# Changing a minibinder against a DUF234 domain-containing protein

The target is a DUF234 domain-containing protein from unclassified Methanothrix.

Target sequence: MTRSPPCIRNLESRFPRAARYLRSRGFRWLSNDQIWAHVLPLLMDASGKATSRIAVWPGGLASDCMELEIEPAGRMLAVRIWIGEIKSEKRLMTLNQLLESYHFLAEMAASSYESPGLVRISSSPRE

Starting binder sequence: VSSFLLISILLLIKYIKKIEEEEEEEEGEERRRRRVRKFKRIARIFINKYFKNEPFYPHLLSLLQ

Co-folded model of the target and the binder:
Amino acid sequence: MTRSPPCIRNLESRFPRAARYLRSRGFRWLSNDQIWAHVLPLLMDASGKATSRIAVWPGGLASDCMELEIEPAGRMLAVRIWIGEIKSEKRLMTLNQLLESYHFLAEMAASSYESPGLVRISSSPRE
Amino acid sequence: VSSFLLISILLLIKYIKKIEEEEEEEEGEERRRRRVRKFKRIARIFINKYFKNEPFYPHLLSLLQ
Repeated sequence: MTRSPPCIRNLESRFPRAARYLRSRGFRWLSNDQIWAHVLPLLMDASGKATSRIAVWPGGLASDCMELEIEPAGRMLAVRIWIGEIKSEKRLMTLNQLLESYHFLAEMAASSYESPGLVRISSSPRE
Repeated sequence: VSSFLLISILLLIKYIKKIEEEEEEEEGEERRRRRVRKFKRIARIFINKYFKNEPFYPHLLSLLQ
């Protein structure tokens, strides 16, 4: 395919510290094909009530989790974005728009992690 | 420009405002201020990258004030 959203390998190259951190947590960003694998069963589910959550950034010591909550809506997807406990309204998306949203959030999260002065770079703790 | 990117940015702005309103103990206050500055800088970078040609661009920037 020549048409494609941003490549996740490009993000890992641009944000090597974020990528290393994620691997140390046992987390990896999904490829476009892997996102497809999460979405296709939802669209094929006869009940129309299946949902999936795809994490873009794991929660942890320094930052809140970022996730996409996805459910079928006819031929499209109804998607809600979560950052920690704060959520968006649901938005109708095509698969390509979902891929763009995933990569956009991944870039935001990685940028936040690698930005100078980040608390989560060396912070710790809890609470 | 895609509306889902706008939704993502608006959610980030809401998240920043929530952090600004949190109360932290002594050591946490400085950490909170650094988080807020970091997230505001990231939000401005993304707004400039993806929305600078949109009619609502000045409004988005004003939300970070």

All structures and binding effects here are model predictions, and experiments might show something different.

## L11→E + I42→V

By the model, this variant is far less likely to bind than the starting design, and it has no reliable pose. In the parent, binder L11 on helix 1 lies against target I81, W82, I83, I86, K87 and S88, while I42 on helix 2 meets target S111 and S112. Burying a charge among those isoleucines is probably costly, though the shorter valine may contribute.

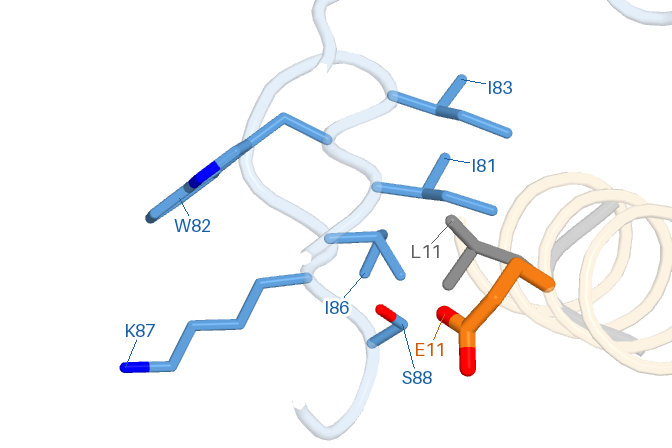
L11→E beside target I81, I83 and I86, with the old side chain gray, the new one orange and target residues blue. These views use one predicted model apiece and draw its polar contacts as dashes; only those that persist from model to model count as bonds in the text.

## K14→I + F46→Y

Predicted binding becomes much less likely, and the model cannot place the binder with confidence. The parent's K14 touches target I86, and its F46 covers target F104, E107, M108 and S111. One change removes a charge and the other adds a hydroxyl at a partly greasy surface; either could be responsible.

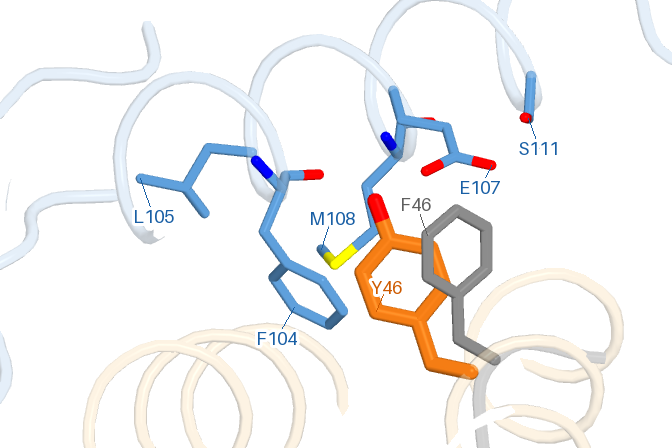
F46→Y laid onto the parent's pose, near target F104, E107, M108 and S111.

## L5→H + S8→A

The model finds this variant more likely to bind. Both helix 1 positions still touch target F104, while binder F4 gains target I81 and L105 and leaves Q97. Alanine favors a helix and suits a nonpolar neighbor better than serine, which may help F4 settle, but its effect cannot be separated from the histidine's. Both changes are carried forward.

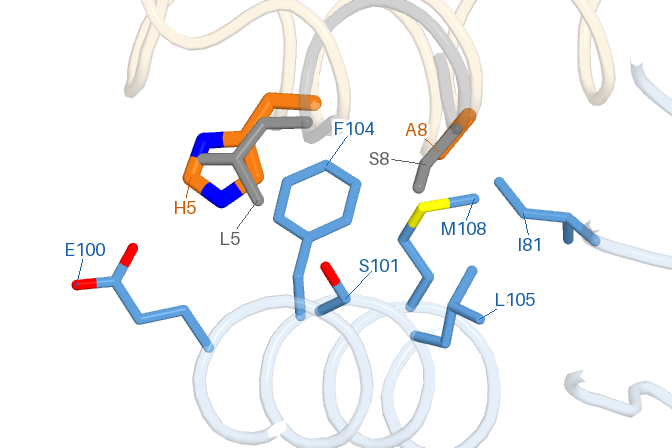
S8→A and L5→H with target F104 and its neighbors I81, S101, L105 and M108.

## F4→I + L11→K

The modelled chance of binding falls sharply, leaving no dependable pose. The parent's F4 sits among target L68, I81, M93, S101 and L105, and its L11 meets I81, I83 and I86. Isoleucine probably fills the first site less well, and lysine brings a charge to the second, so two hydrophobic anchors are disturbed at once.

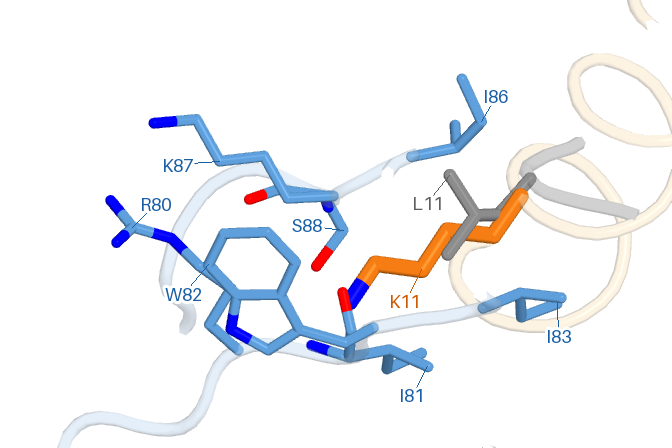
L11→K laid onto the parent's pose, beside target I81, I83, I86 and K87.

## K14→Y + Y50→F

This pair is far less likely to bind, by the model, and its placement is uncertain. In the parent, binder K14 rests against target I86 and Y50 against target F104. Phenylalanine could in principle keep the latter contact, so the contacts do not explain a loss this large.

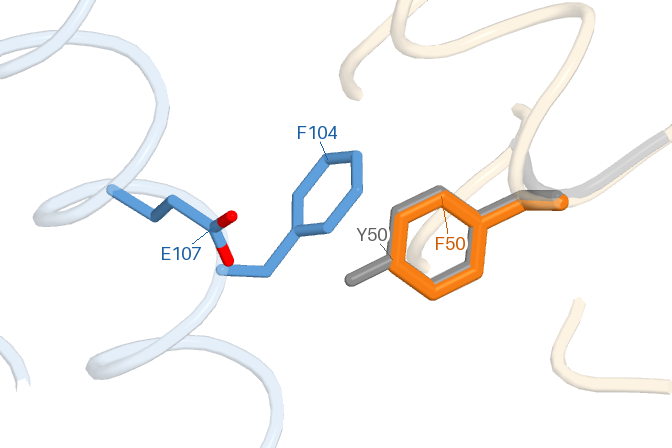
Y50→F near target F104 and E107.

## F4→Y + K38→Y

The prediction is again much less favorable to binding. Binder Y4 keeps target M93 and reaches Q97, but loses L68, I81, S101 and L105, suggesting that the hydroxyl fits poorly in this greasy pocket. On helix 2, Y38 touches target L118 and I121, giving up the lysine's hydrogen bond to the S112 backbone. Both losses may matter.

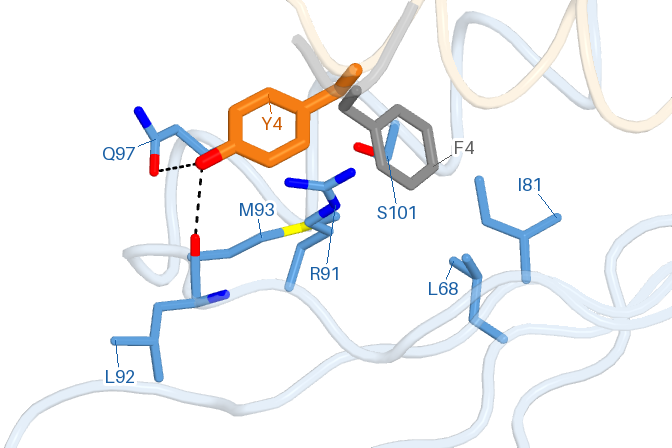
F4→Y among target L68, I81, M93, Q97 and S101.

## A8→F + F46→N

By the model, binding is about as likely as before. Binder F8 extends beyond target F104 to I81, L105 and M108, whereas N46 only grazes a surface that phenylalanine covered. The pose shifts, and binder L12, F39 and I42 lose target M108, S112 and S111, respectively. Gains on one helix may offset losses elsewhere. The parent is retained.

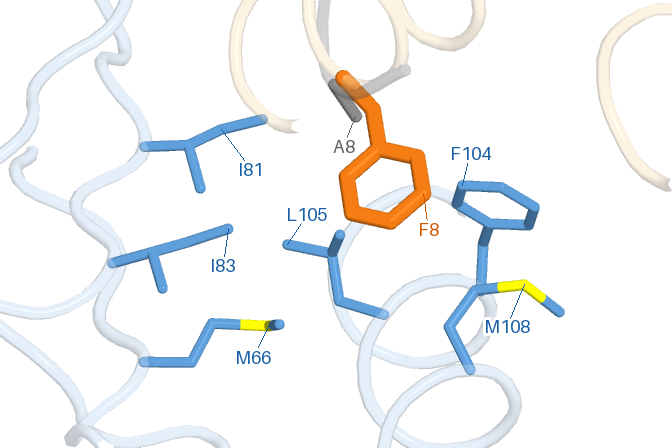
A8→F with target I81, F104, L105 and M108.

## I7→Y + R35→Y

Binding is predicted to be less likely. Binder Y7 keeps target R91, adds S88 and hydrogen-bonds to the E89 backbone. Y35 meets target S63 and R120, where arginine only brushed D64. The binder shifts, forming a salt bridge from its E22 to target R120, but its F4 loses target L105. New contacts evidently need not make a better fit.

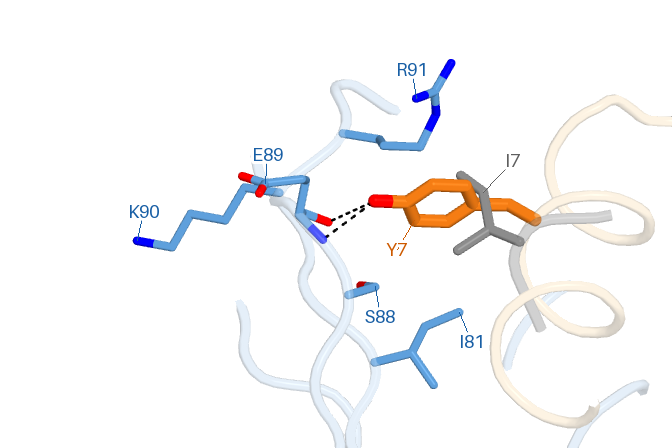
I7→Y beside target S88, E89 and R91.

## Y15→F + F39→Y

Together these raise the modelled likelihood of binding. Binder F15 stays against target D64, I83 and I86 but gives up the tyrosine's hydrogen bond to D64. Y39 now supplies one from helix 2 while keeping target S112. Binder K38 gains target S115, and F4 loses L105. Perhaps D64 is better approached from position 39, leaving a nonpolar ring by the isoleucines. This variant becomes the parent.

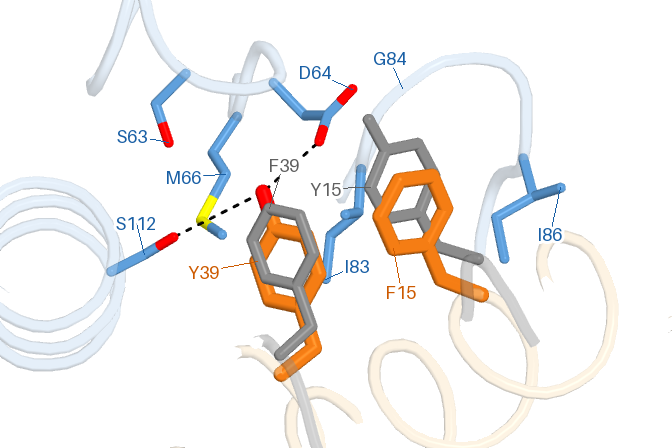
Y15→F and F39→Y around target D64, I83, I86 and S112.

## R41→L + F46→R

The model rates this variant far less likely to bind and settles on no clear pose. Leucine cannot make the hydrogen bond from binder R41 to target S115. Arginine at 46 brings a long, charged side chain to where the parent's ring meets target F104, E107 and M108. Either could be damaging, despite the nearby glutamate.

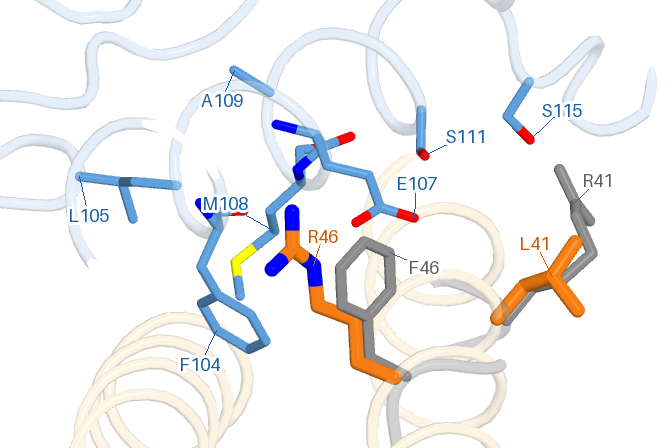
F46→R and R41→L laid onto the parent's pose, near target F104, E107, M108 and S115.

## F15→Y + R31→E

Here the predicted chance of binding drops. Binder Y15 regains its hydrogen bond to target D64 but loses I86, and D64 loses both its hydrogen bond with binder Y39 and its salt bridge with R35. The tyrosines may compete for one carboxylate. Position 31 has no lasting target contact in either form, though its charge reversal could still matter.

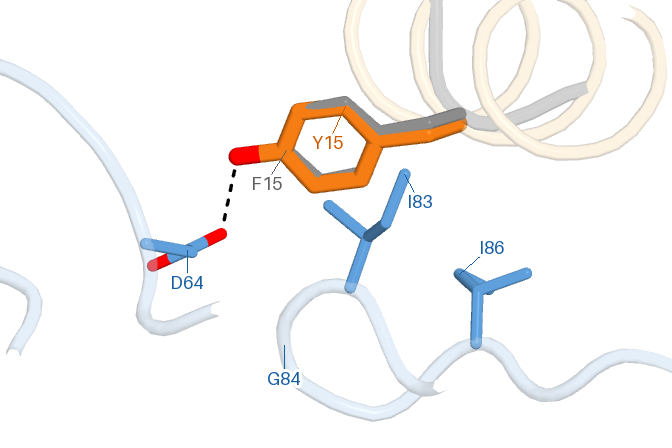
F15→Y beside target D64, I83 and I86.

## R34→I + I42→A

This variant is less likely to bind, by the model. Binder A42 still meets target S111 and S112, and position 34 stays clear of the target. On helix 1, I9 loses target F104 and L11 loses W82. The smaller alanine may support the interface less well, but the contacts give no direct explanation.

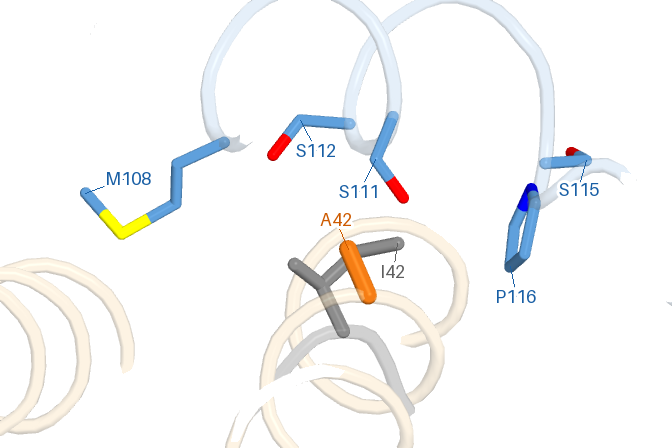
I42→A near target M108, S111 and S112.

## R35→S + Y50→F

Binding becomes far less likely in the prediction, with no trustworthy pose. In this parent, binder R35 forms a salt bridge with target D64, and Y50 hydrogen-bonds to target E107 while touching F104. Neither replacement can reproduce that polar link. Y50→F has now appeared in two large losses, though never alone.

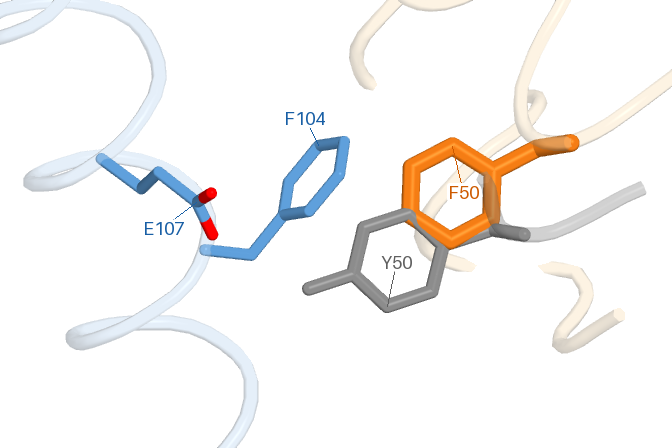
Y50→F with target F104 and E107.

## I7→L + K14→E

The model makes binding less likely than for the parent. Binder L7 adds target I81 and S88 to R91, and E14 still touches target I86. Binder F4 regains target L105, but Y39 no longer lies against D64. The new negative charge may be unwelcome near target E85, although the contacts do not establish this.

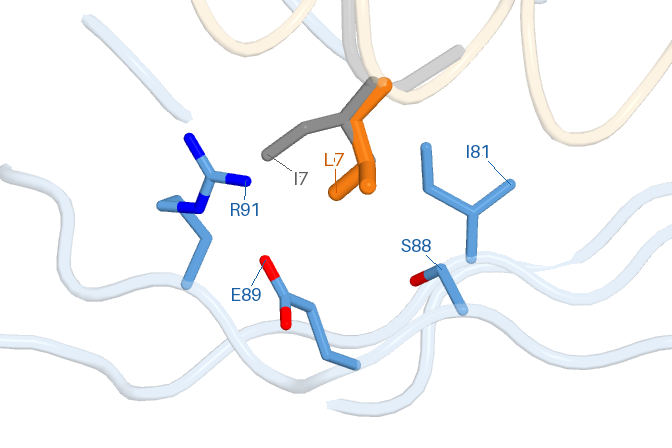
I7→L beside target I81, S88 and R91.

## R35→T + R37→K

A steep fall in the predicted likelihood of binding follows, and the pose is unresolved. Threonine cannot replace the salt bridge from binder R35 to target D64. Position 37 keeps its charge and has no persistent target contact in the parent, so the lost bridge is the likelier cause.

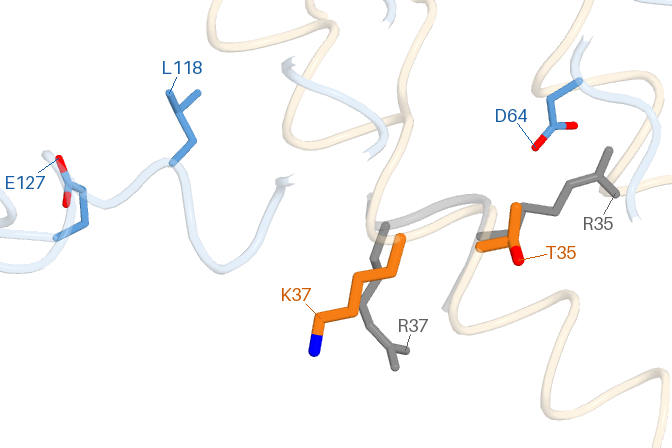
R35→T and R37→K, with target D64, L118 and E127.

## L11→M + R35→K

Conservative as they look, these changes leave the binder far less likely to bind, by the model, and without a secure placement. Methionine is more flexible than the parent's L11 against target I81, I83 and I86. Lysine keeps the charge that R35 offers target D64, but lacks arginine's broad hydrogen-bonding group. Shape may matter at either site.

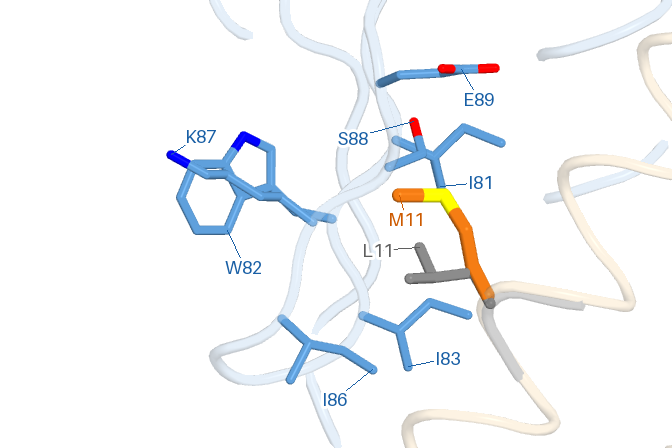
L11→M laid onto the parent's pose, among target I81, W82, I83 and I86.

## L12→Y + F15→K

Modelled binding is much less likely. Binder Y12 keeps target I83 and M108 and adds a hydrogen bond to S112. K15 still touches target I83 and I86 and forms salt bridges with D64 and E85. However, binder Y39 loses D64 and I9 loses target F104. The new polar links apparently do not compensate for displacing Y39 and removing the ring at 15.

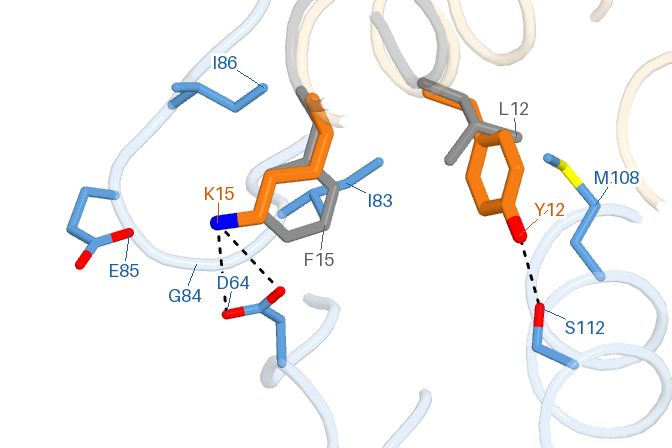
F15→K and L12→Y near target D64, I83, E85, M108 and S112.

## S3→E + F46→T

This variant is more likely to bind, by the model. Binder S3 has no stable contact in the parent, whereas E3 lies along target R91 and forms a salt bridge with it. T46 keeps target F104 and M108 but leaves E107. Binder F4 gains target F104 and L105, and R41 gains S112, while I9, L11 and K38 lose peripheral contacts. The charge pair, the smaller side chain or both may help. Both changes pass into the parent.

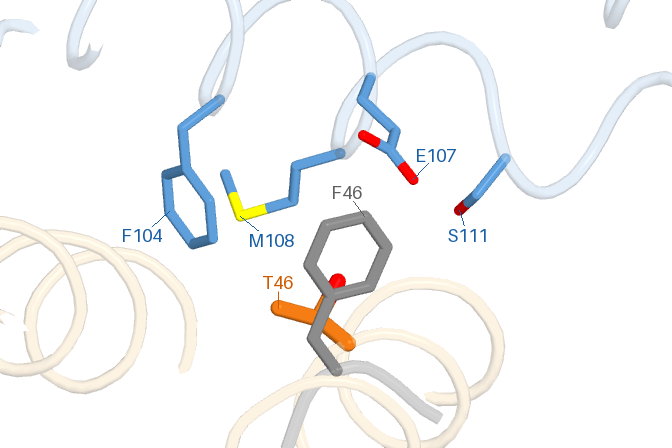
F46→T beside target F104, E107, M108 and S111.

## L11→M + F15→R

The predicted likelihood of binding goes down. Binder M11 keeps the leucine's partners and adds target W82. R15 forms a salt bridge with target D64 while still touching I83 and I86. Binder R35 gains target L61 and S63, but L12 loses I83. As with lysine, a charge at 15 may be a poor trade for the ring, though methionine could share the blame. The parent stays.

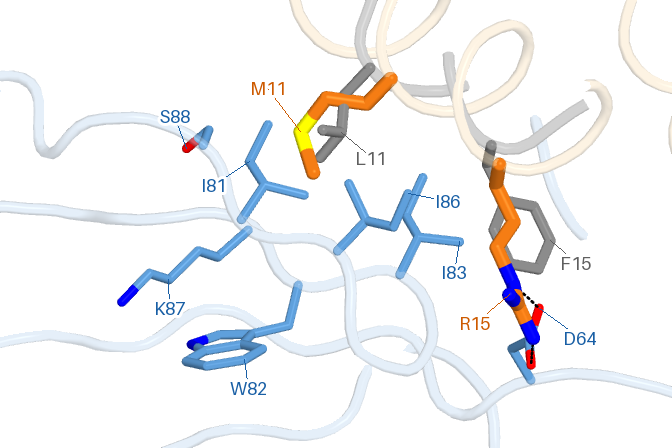
L11→M and F15→R with target D64, I81, W82, I83 and I86.

## What the predictions favor

The best design carries S3→E + L5→H + S8→A + Y15→F + F39→Y + F46→T. By the model, it is far more likely to bind than the starting design, and its interface is predicted with confidence.

Final binder sequence: VSEFHLIAILLLIKFIKKIEEEEEEEEGEERRRRRVRKYKRIARITINKYFKNEPFYPHLLSLLQ

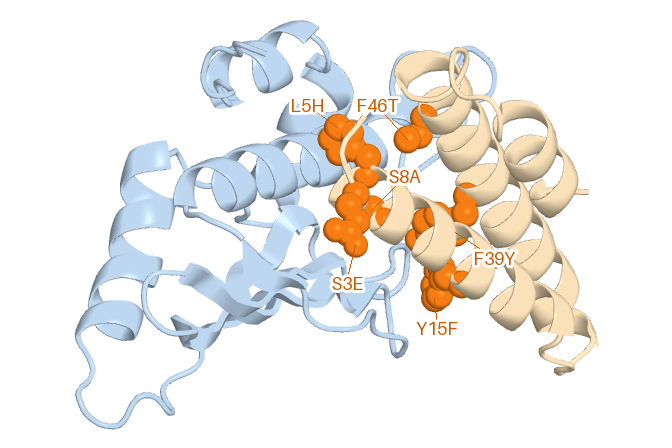
The final complex, with the target pale blue, the binder pale orange and side chains that differ from the start as orange spheres.

Because changes come in pairs, preferences at single positions are inferences. On helix 1, the predictions favor a nonpolar face: F4 in the pocket formed by target L68, I81, M93 and L105, and L11, L12 and F15 around target I83. Binder H5 and A8 sit against target F104, and E3 pairs with target R91 at the edge.

On helix 2, they favor specific polar partners: R35 and Y39 for target D64, R41 for target S112 and S115, and K49 and Y50 for target E107. Binder I42 and the compact T46 cover target M108, so position 46 need not be aromatic.

The predictions argue against charges at binder positions 11 and 15, a hydroxyl on the ring at 4, tyrosine or arginine at 46, and a second tyrosine competing for target D64. Every variant replacing F4, L11, K14, R35 or Y50 fares worse. Added salt bridges and hydrogen bonds are favored mainly when the hydrophobic face and the existing links to D64 stay intact.